The target was a bacterial ABM domain-containing protein.

Target sequence: MGTITIFARMSVEPENVPQVKPLAEEGCRAVRDQPGTLTYDWHYSDEHGTLVVLETYADSAAHIAHMQAEGHGEMMGSLMALIGSIEFYVLGEPTADHAAMLSAVPGAQFYSELANK

Starting antibody Fv, each chain numbered sequentially: VH: EVQLQESGPSLVKPSQTLSLTCSVTGDSITNNRWSWIRKFPGNKLEYMGYIANRRETYYHPSLKSRISITRDTSKNQHYLQLSSVTTEDTATYYCANQQLEYWGEGTLVTVSA VL: DIVLTQSPATLSVTPGDSVSLSCRASQSVSFLFHWYQQKSHESPRLLIKYIKKRASGIPSRFSGSGSGTDFTLSINSVETEDFGMYFCQQSFIPPYTFGGGTKLEIK

Modelled complex:
Amino acid sequence: MGTITIFARMSVEPENVPQVKPLAEEGCRAVRDQPGTLTYDWHYSDEHGTLVVLETYADSAAHIAHMQAEGHGEMMGSLMALIGSIEFYVLGEPTADHAAMLSAVPGAQFYSELANK
Amino acid sequence: EVQLQESGPSLVKPSQTLSLTCSVTGDSITNNRWSWIRKFPGNKLEYMGYIANRRETYYHPSLKSRISITRDTSKNQHYLQLSSVTTEDTATYYCANQQLEYWGEGTLVTVSA
Amino acid sequence: DIVLTQSPATLSVTPGDSVSLSCRASQSVSFLFHWYQQKSHESPRLLIKYIKKRASGIPSRFSGSGSGTDFTLSINSVETEDFGMYFCQQSFIPPYTFGGGTKLEIK
Repeated sequence: MGTITIFARMSVEPENVPQVKPLAEEGCRAVRDQPGTLTYDWHYSDEHGTLVVLETYADSAAHIAHMQAEGHGEMMGSLMALIGSIEFYVLGEPTADHAAMLSAVPGAQFYSELANK
Repeated sequence: EVQLQESGPSLVKPSQTLSLTCSVTGDSITNNRWSWIRKFPGNKLEYMGYIANRRETYYHPSLKSRISITRDTSKNQHYLQLSSVTTEDTATYYCANQQLEYWGEGTLVTVSA
Repeated sequence: DIVLTQSPATLSVTPGDSVSLSCRASQSVSFLFHWYQQKSHESPRLLIKYIKKRASGIPSRFSGSGSGTDFTLSINSVETEDFGMYFCQQSFIPPYTFGGGTKLEIK
């Protein structure tokens, strides 16, 4: 199994960005203890009013461990309350169990690898 | 606005197949994943399964040998079939979207000889 | 299977009271935890999704909180229209499961 990449794009009103920033910082601190979380990058555009999060995991087990990490659910619950819409793209070949978990995330869309370098 | 309506028989005999239809208006059924849920006497809710785009399905393990969820995009409907029913399958059956935000009105199905 | 245990089973209150309904999960459900209301002869209605996000059209007197395995639905100043059944639900680990419900009834 190869890496799993998550790309999430969420609408966030500018007045909510100050509340989102500490959640993003909390998430970034938490992943320092997760060797299977390879990238975890958060970006916001005032022009588009959107938050973009790019995540890369060593495999399905690494992403499941990330989702189960202490504090993750609380951070995500707070984040979900601050966003409007969400697009959630799963890139790679998740295991059947992992895909079943991700299917409950709103807007989850699965893309298999077409090519790489 | 998305609206859902269940239809089908209200009485089914033991060992027969329960067949229900969910009619969806206000959106194409290809734009979502669609679920079936049932509520037993005594207020116990059970998530039965869903059908996704391109006909991928998920079924509750206890029902997997008896359940089939299918769809017809031309009619904008999805369907529940539950085979070999017993009186323990008596429940109110609901269809809903995957996120359980839009629910049908529910239809009571009684399994009785 | 993840078991969701709701307490109390019945809560008798007077309109205007503030109440809290509890739901405990047998293991962590991340943020995929939701609350539903079901009044007599009606379909379930989504109240709170993802622990604390109110669904569209839900009055602000409803709020959700919790973390890990312990979750709370709060109703600030119960109104007569609020009486009925309340269910918690998790959609993190299949099979998705519901709690046994709490009945909110008039004292």

All structures and binding effects described here were inferred by computation rather than observed.

## Mutant 1

Light-chain Y50I replaced a CDR-L2 tyrosine that lay against the target's Met80 and Pro106. The prediction was a loss in affinity, so the starting design remained the template for further changes. Isoleucine reached only Met80, suggesting that the ring was needed to span both residues.

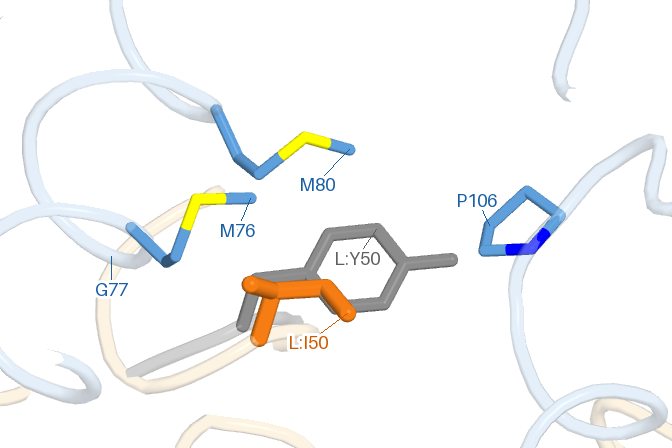
Light-chain Y50I near the target's Met80 and Pro106, with the old side chain gray, the new one orange and target residues blue. Dashes in these pictures mark polar contacts in a single prediction; the text follows the consensus of the predictions, so the two can differ.

## Mutant 2

Light-chain S30P, in CDR-L1, removed a serine hydrogen-bonded to the backbone of target Met67. The mutant performed far worse than the template in the model. Proline still touched Met67, but neighboring light-chain Phe31 lost target Gly73 and Met80, perhaps because proline constrained the loop.

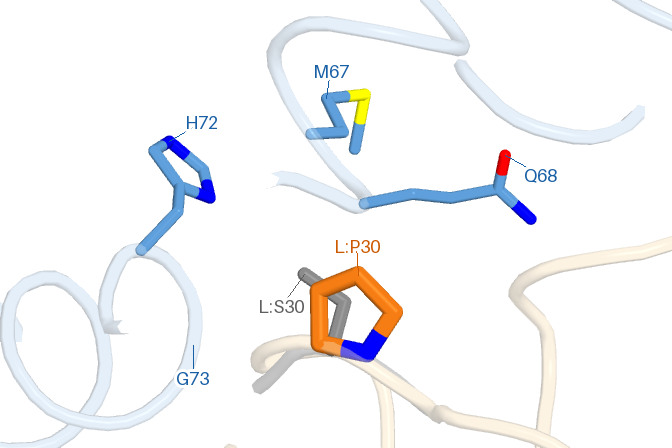
Light-chain S30P beside target Met67, Gln68, His72 and Gly73.

## Mutant 3

Light-chain F92I altered a CDR-L3 residue resting on target Met67 and Gln68. The computed verdict was reduced binding. Isoleucine traded Gln68 for Met101, and new contacts elsewhere did not compensate. A flat ring may have suited this helical surface better.

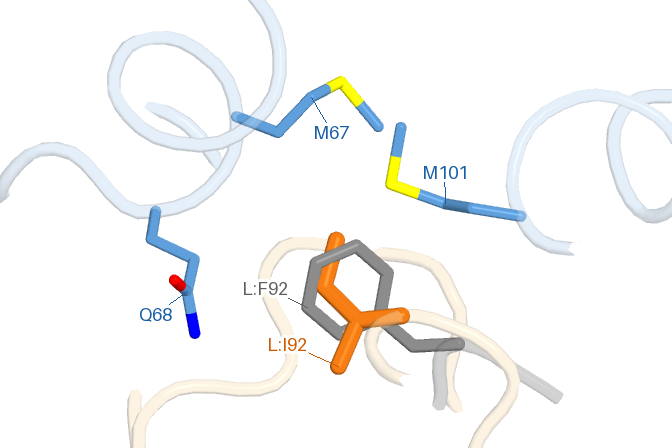
Light-chain F92I with target Met67, Gln68 and Met101.

## Mutant 4

Light-chain F31W enlarged a CDR-L1 ring that touched target Gly73, Met76 and Met80. It was a predicted winner and became the template. Tryptophan kept those contacts and added Val105 and Pro106, so its broader ring probably filled more of the nonpolar surface between helix and loop.

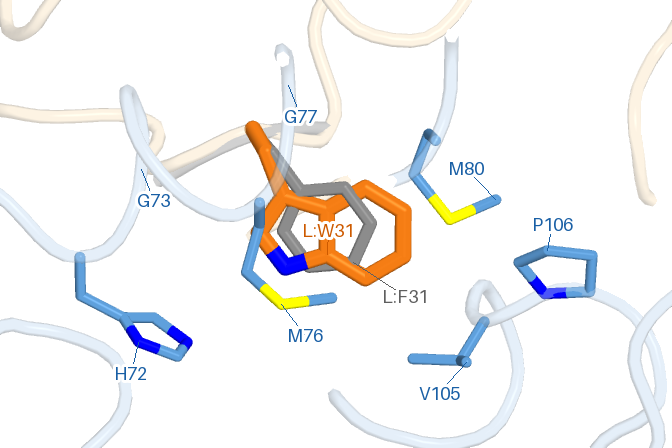
Light-chain F31W among target Gly73, Met76, Met80, Val105 and Pro106.

## Mutant 5

Heavy-chain Y50T was combined with light-chain K52Q + S91V + P94W. On the target, Tyr50 (CDR-H2) had hydrogen-bonded to Ser103, and Lys52 (CDR-L2) to Ser78. In CDR-L3, Ser91 had grazed Met101 and Ala104, while Pro94 covered Ala100 and Met101.

Affinity was predicted to fall. Gln52 bonded to the Gly77 backbone and Val91 met Ala104, but Thr50 and Trp94 found no stable partner, possibly outweighing those gains.

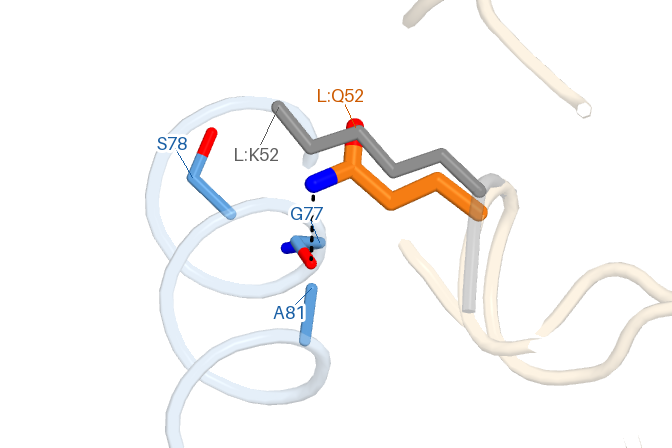
Light-chain K52Q beside target Gly77, Ser78 and Ala81.

## Mutant 6

Heavy-chain R33Y + R54K + Q98H + Q99L spanned all three heavy-chain CDRs. Arg33 had bonded to the backbone of target Ala108, Arg54 had no steady partner, and the CDR-H3 glutamines only brushed the stretch from Ser103 to Pro106.

The mutant outperformed the template in the model and replaced it. Tyr33 and His98 settled against Ser103, which hydrogen-bonded to His98 and light-chain Tyr96 instead of heavy-chain Tyr50. Leu99 covered Ala104 and Pro106, while Lys54 stayed unengaged. Closer packing plausibly helped, though no change was tested alone.

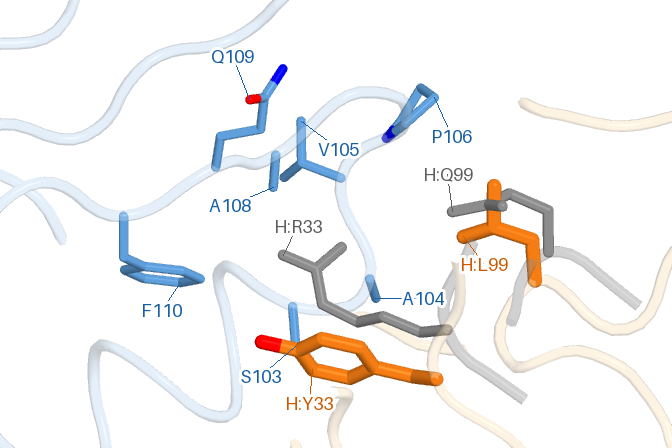
Heavy-chain Q99L + R33Y along target Ser103 to Pro106 and Ala108 to Phe110.

## Mutant 7

Light-chain S30G + Y50G + S91Q + F92I changed the residues contacting the target's Met67 backbone, Met80 and Pro106, Ala104 (faintly), and Met67, Gln68 and Met101, respectively. The computed verdict was sharply reduced binding. The antibody shifted on the target. Ile92 kept its partners, but both glycines and Gln91 made only glancing contact. Losing the Tyr50 ring was a likely contributor.

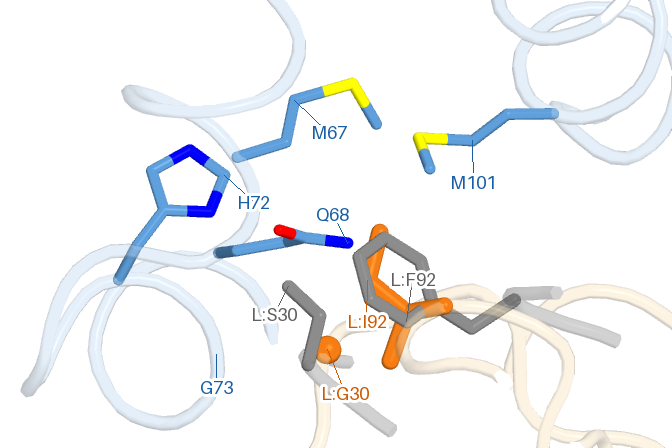
Light-chain F92I + S30G near target Met67, Gln68, Gly73 and Met101.

## Mutant 8

Light-chain Y50R put a charged side chain in place of the ring on target Met80 and Pro106. It was a predicted loser by a wide margin. Arginine reached both residues, but light-chain Lys52 and Lys53 lost their hydrogen bonds to Ser78 and the Met80 backbone. A flexible cation probably suited this nonpolar patch poorly.

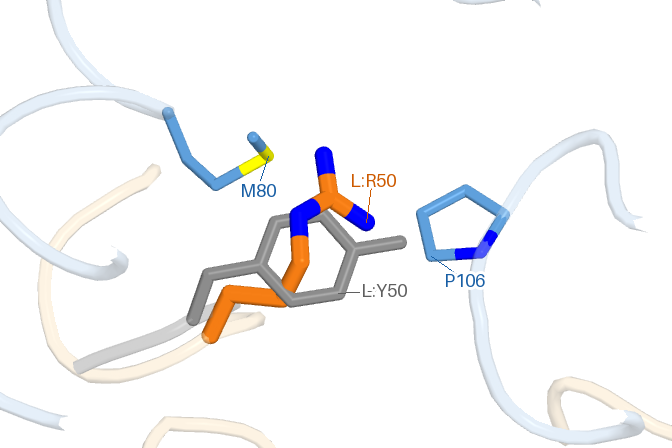
Light-chain Y50R with target Met80 and Pro106.

## Mutant 9

Heavy-chain Y33S accompanied light-chain S30Y + Y50R + F92L. The original residues had touched target Ser103, the Met67 backbone, Met80 and Pro106, and Met67, Gln68 and Met101, respectively. A large loss in affinity was predicted. No reliable binding arrangement emerged, so contacts could not explain the result, although Y50R had already been costly alone.

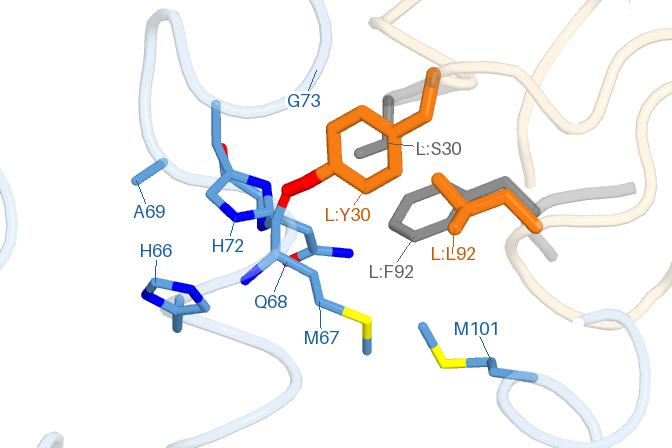
Light-chain S30Y + F92L near target Met67, Gln68, His72, Gly73 and Met101.

## Mutant 10

Light-chain S91M + Y96M changed two CDR-L3 residues: Ser91 had skimmed target Ala104, and Tyr96 had hydrogen-bonded to Ser103. The mutant fared worse than the template in the model. Met91 and light-chain Leu32 pressed on Ala104, while Met96 had no lasting contact. The contacts did not show which change was responsible.

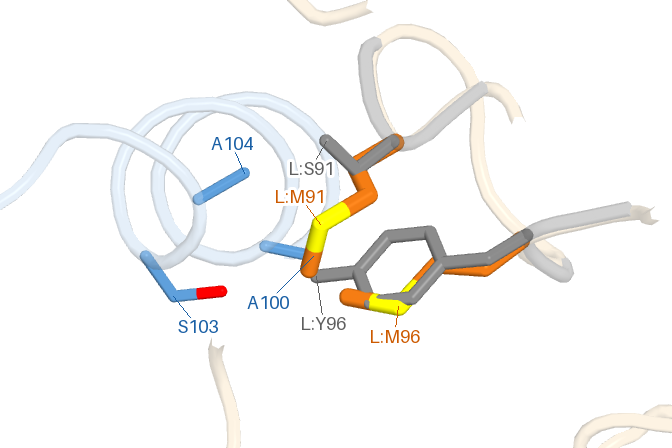
Light-chain S91M + Y96M beside target Ala100, Ser103 and Ala104.

## Mutant 11

Light-chain K52L + Y96R replaced a lysine that bonded to target Ser78 and touched Ala81, and the tyrosine bonded to Ser103. The computed verdict was essentially unchanged binding, and the template was kept. Leu52 touched Gly77 and Arg96 grazed Ala104. New contacts, from heavy-chain His98 to the Ser103 backbone and light-chain Leu32 to Ala104, may have offset the lost bonds.

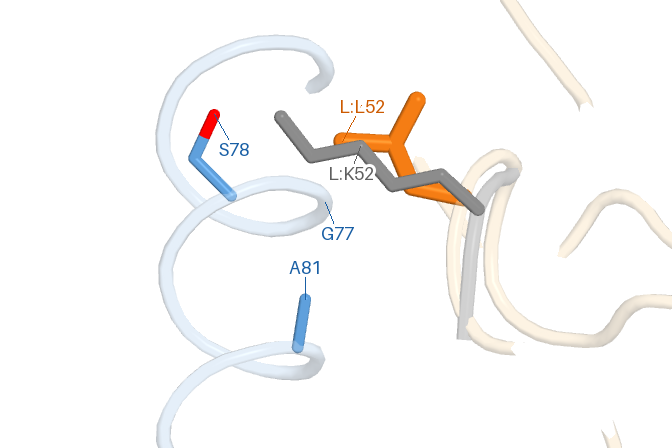
Light-chain K52L with target Gly77, Ser78 and Ala81.

## Mutant 12

Heavy-chain L99K was paired with light-chain S91G. Leu99 had covered target Ala104 and Pro106, while Ser91 scarcely reached Ala104. The pair was predicted to lose heavily. Lys99 held only Pro106, Gly91 remained marginal, and light-chain Pro94 and Tyr96 lost Ala100 and Ser103. Charge on a nonpolar patch or a loosened CDR-L3 could have been responsible.

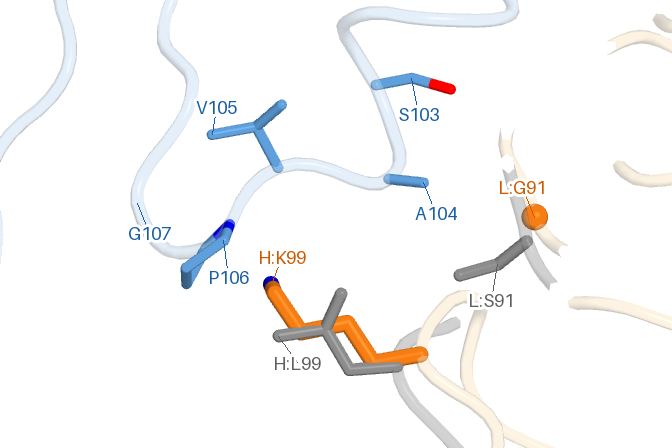
Heavy-chain L99K + light-chain S91G along target Ser103 to Gly107.

## Mutant 13

Heavy-chain Y50L removed a ring that by now only brushed target Ala100 and Ser103. Affinity was predicted to drop. Leucine made no steady contact, and heavy-chain Tyr33 and His98 both lost Ser103, suggesting that Tyr50 had held its neighbors in position.

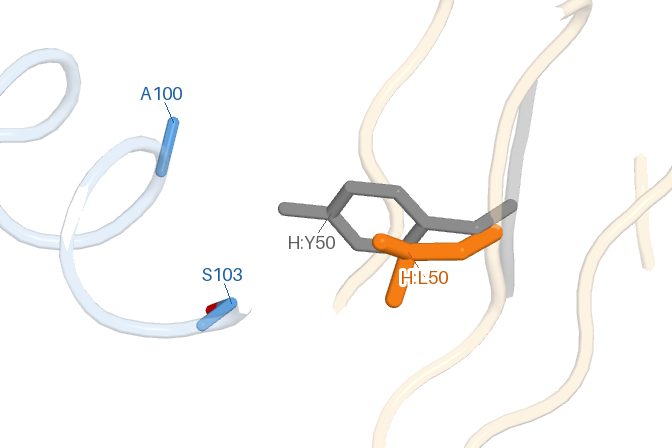
Heavy-chain Y50L near target Ala100 and Ser103.

## Mutant 14

Heavy-chain H98N and light-chain Y50M replaced the histidine bonded to target Ser103 and the ring on Met80 and Pro106. Modelled binding was far weaker than the template's. Asn98 bonded to the Ser103 backbone and Met50 kept both partners, but light-chain Trp31 lost Pro106 and Tyr96 lost Ser103. Flexible side chains may have supported the interface less well than rings.

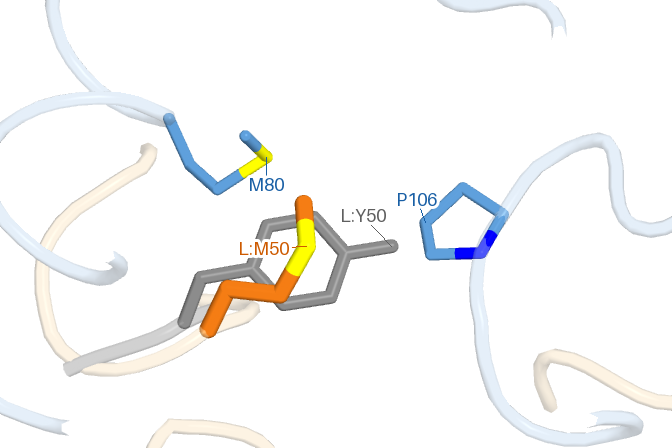
Light-chain Y50M against target Met80 and Pro106.

## Mutant 15

Light-chain S30G + Y96A removed side chains hydrogen-bonded to the target's Met67 backbone and Ser103. The computed verdict was improved binding, and this mutant became the template. Gly30 barely reached Gly73, and Ala96 had no steady partner. However, light-chain Trp31 exchanged Met80 and Pro106 for Met67 and His72, and Leu32 gained Ala104. The smaller residues perhaps let CDR-L1 settle differently, though their separate effects were unknown.

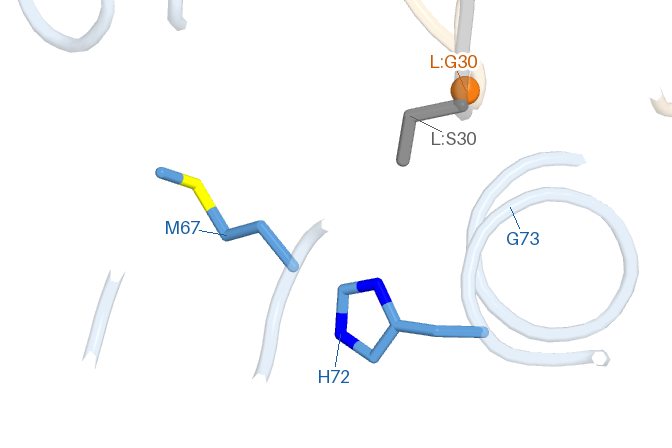
Light-chain S30G near target Met67, His72 and Gly73.

## Mutant 16

Heavy-chain Y50L + H98K was combined with light-chain G30A + F92M. On the target, Tyr50 had grazed Ala100 and Ser103, His98 had bonded to Ser103, Gly30 had skimmed Gly73, and Phe92 had covered Met67, Gln68 and Met101.

The combination was a heavy predicted loser. Lys98 bonded to the Ser103 and Val105 backbones, but Leu50, Ala30 and Met92 made little or no contact. Heavy-chain Tyr33 and Leu99 also lost Ser103 and Ala104, so the new bonds apparently could not replace the packing.

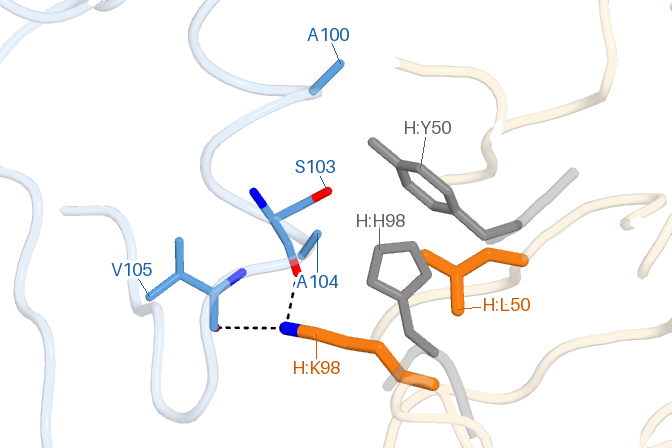
Heavy-chain H98K + Y50L with target Ala100, Ser103, Ala104 and Val105.

## Mutant 17

Heavy-chain Y50F and light-chain Y50K changed the tyrosine skimming target Ala100 and Ser103 and the one covering Met80 and Pro106, respectively. A large fall in affinity was predicted. Phe50 rested on Ala100, but Lys50 had no stable contact, and light-chain Trp31 lost Met67 and His72. Given the result with arginine, the lysine was the likelier cause.

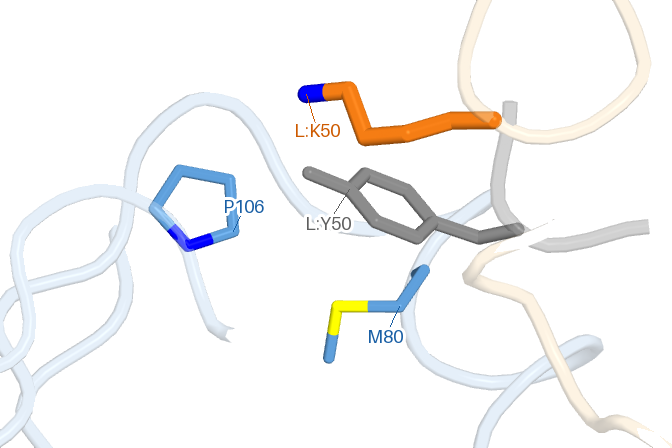
Light-chain Y50K near target Met80 and Pro106.

## What the predictions favored

Mutant 15 was the best design, with a confidently modelled interface and far better predicted binding than the starting antibody. It carried heavy-chain R33Y + R54K + Q98H + Q99L and light-chain S30G + F31W + Y96A.

Final sequence: VH: EVQLQESGPSLVKPSQTLSLTCSVTGDSITNNYWSWIRKFPGNKLEYMGYIANKRETYYHPSLKSRISITRDTSKNQHYLQLSSVTTEDTATYYCANHLLEYWGEGTLVTVSA VL: DIVLTQSPATLSVTPGDSVSLSCRASQSVGWLFHWYQQKSHESPRLLIKYIKKRASGIPSRFSGSGSGTDFTLSINSVETEDFGMYFCQQSFIPPATFGGGTKLEIK

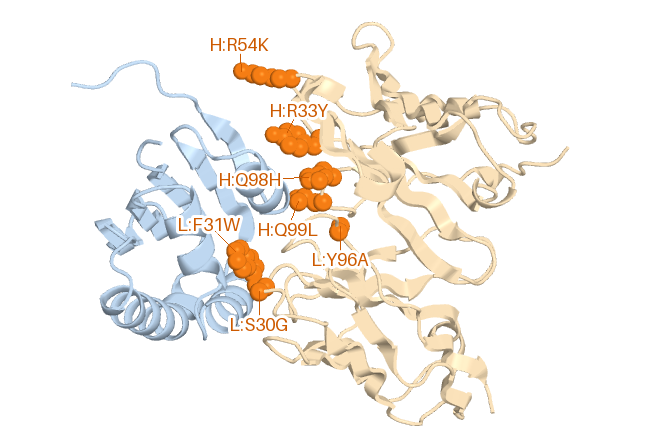
The whole final complex, with the target pale blue, the antibody pale orange and side chains differing from the start as orange spheres.

The predictions favored aromatic packing on the target's methionine-rich surface. In the light chain, this meant tryptophan at 31 against Met67, His72, Gly73, Met76 and Val105, tyrosine at 50 across Met80 and Pro106, and phenylalanine at 92 over Met67, Gln68 and Met101. Small residues at light-chain 30 and 96 were favored as a pair. Light-chain Lys52 and Lys53 supplied hydrogen bonds around Ser78, Met80 and Ile83, although Lys52 appeared replaceable.

In the heavy chain, the favored set placed Tyr33 and hydrogen-bonding His98 at target Ser103, apparently supported by Tyr50, with nonpolar Leu99 on Ala104 and Pro106.

The predictions disfavored every replacement tried for light-chain Tyr50, with arginine especially costly, as well as proline at light-chain 30, isoleucine at light-chain 92 and leucine at heavy-chain 50. Lysine at heavy-chain 98 or 99 appeared only in combinations that did poorly. Overall, preserving the rings and their packing seemed to matter more than keeping any one hydrogen bond.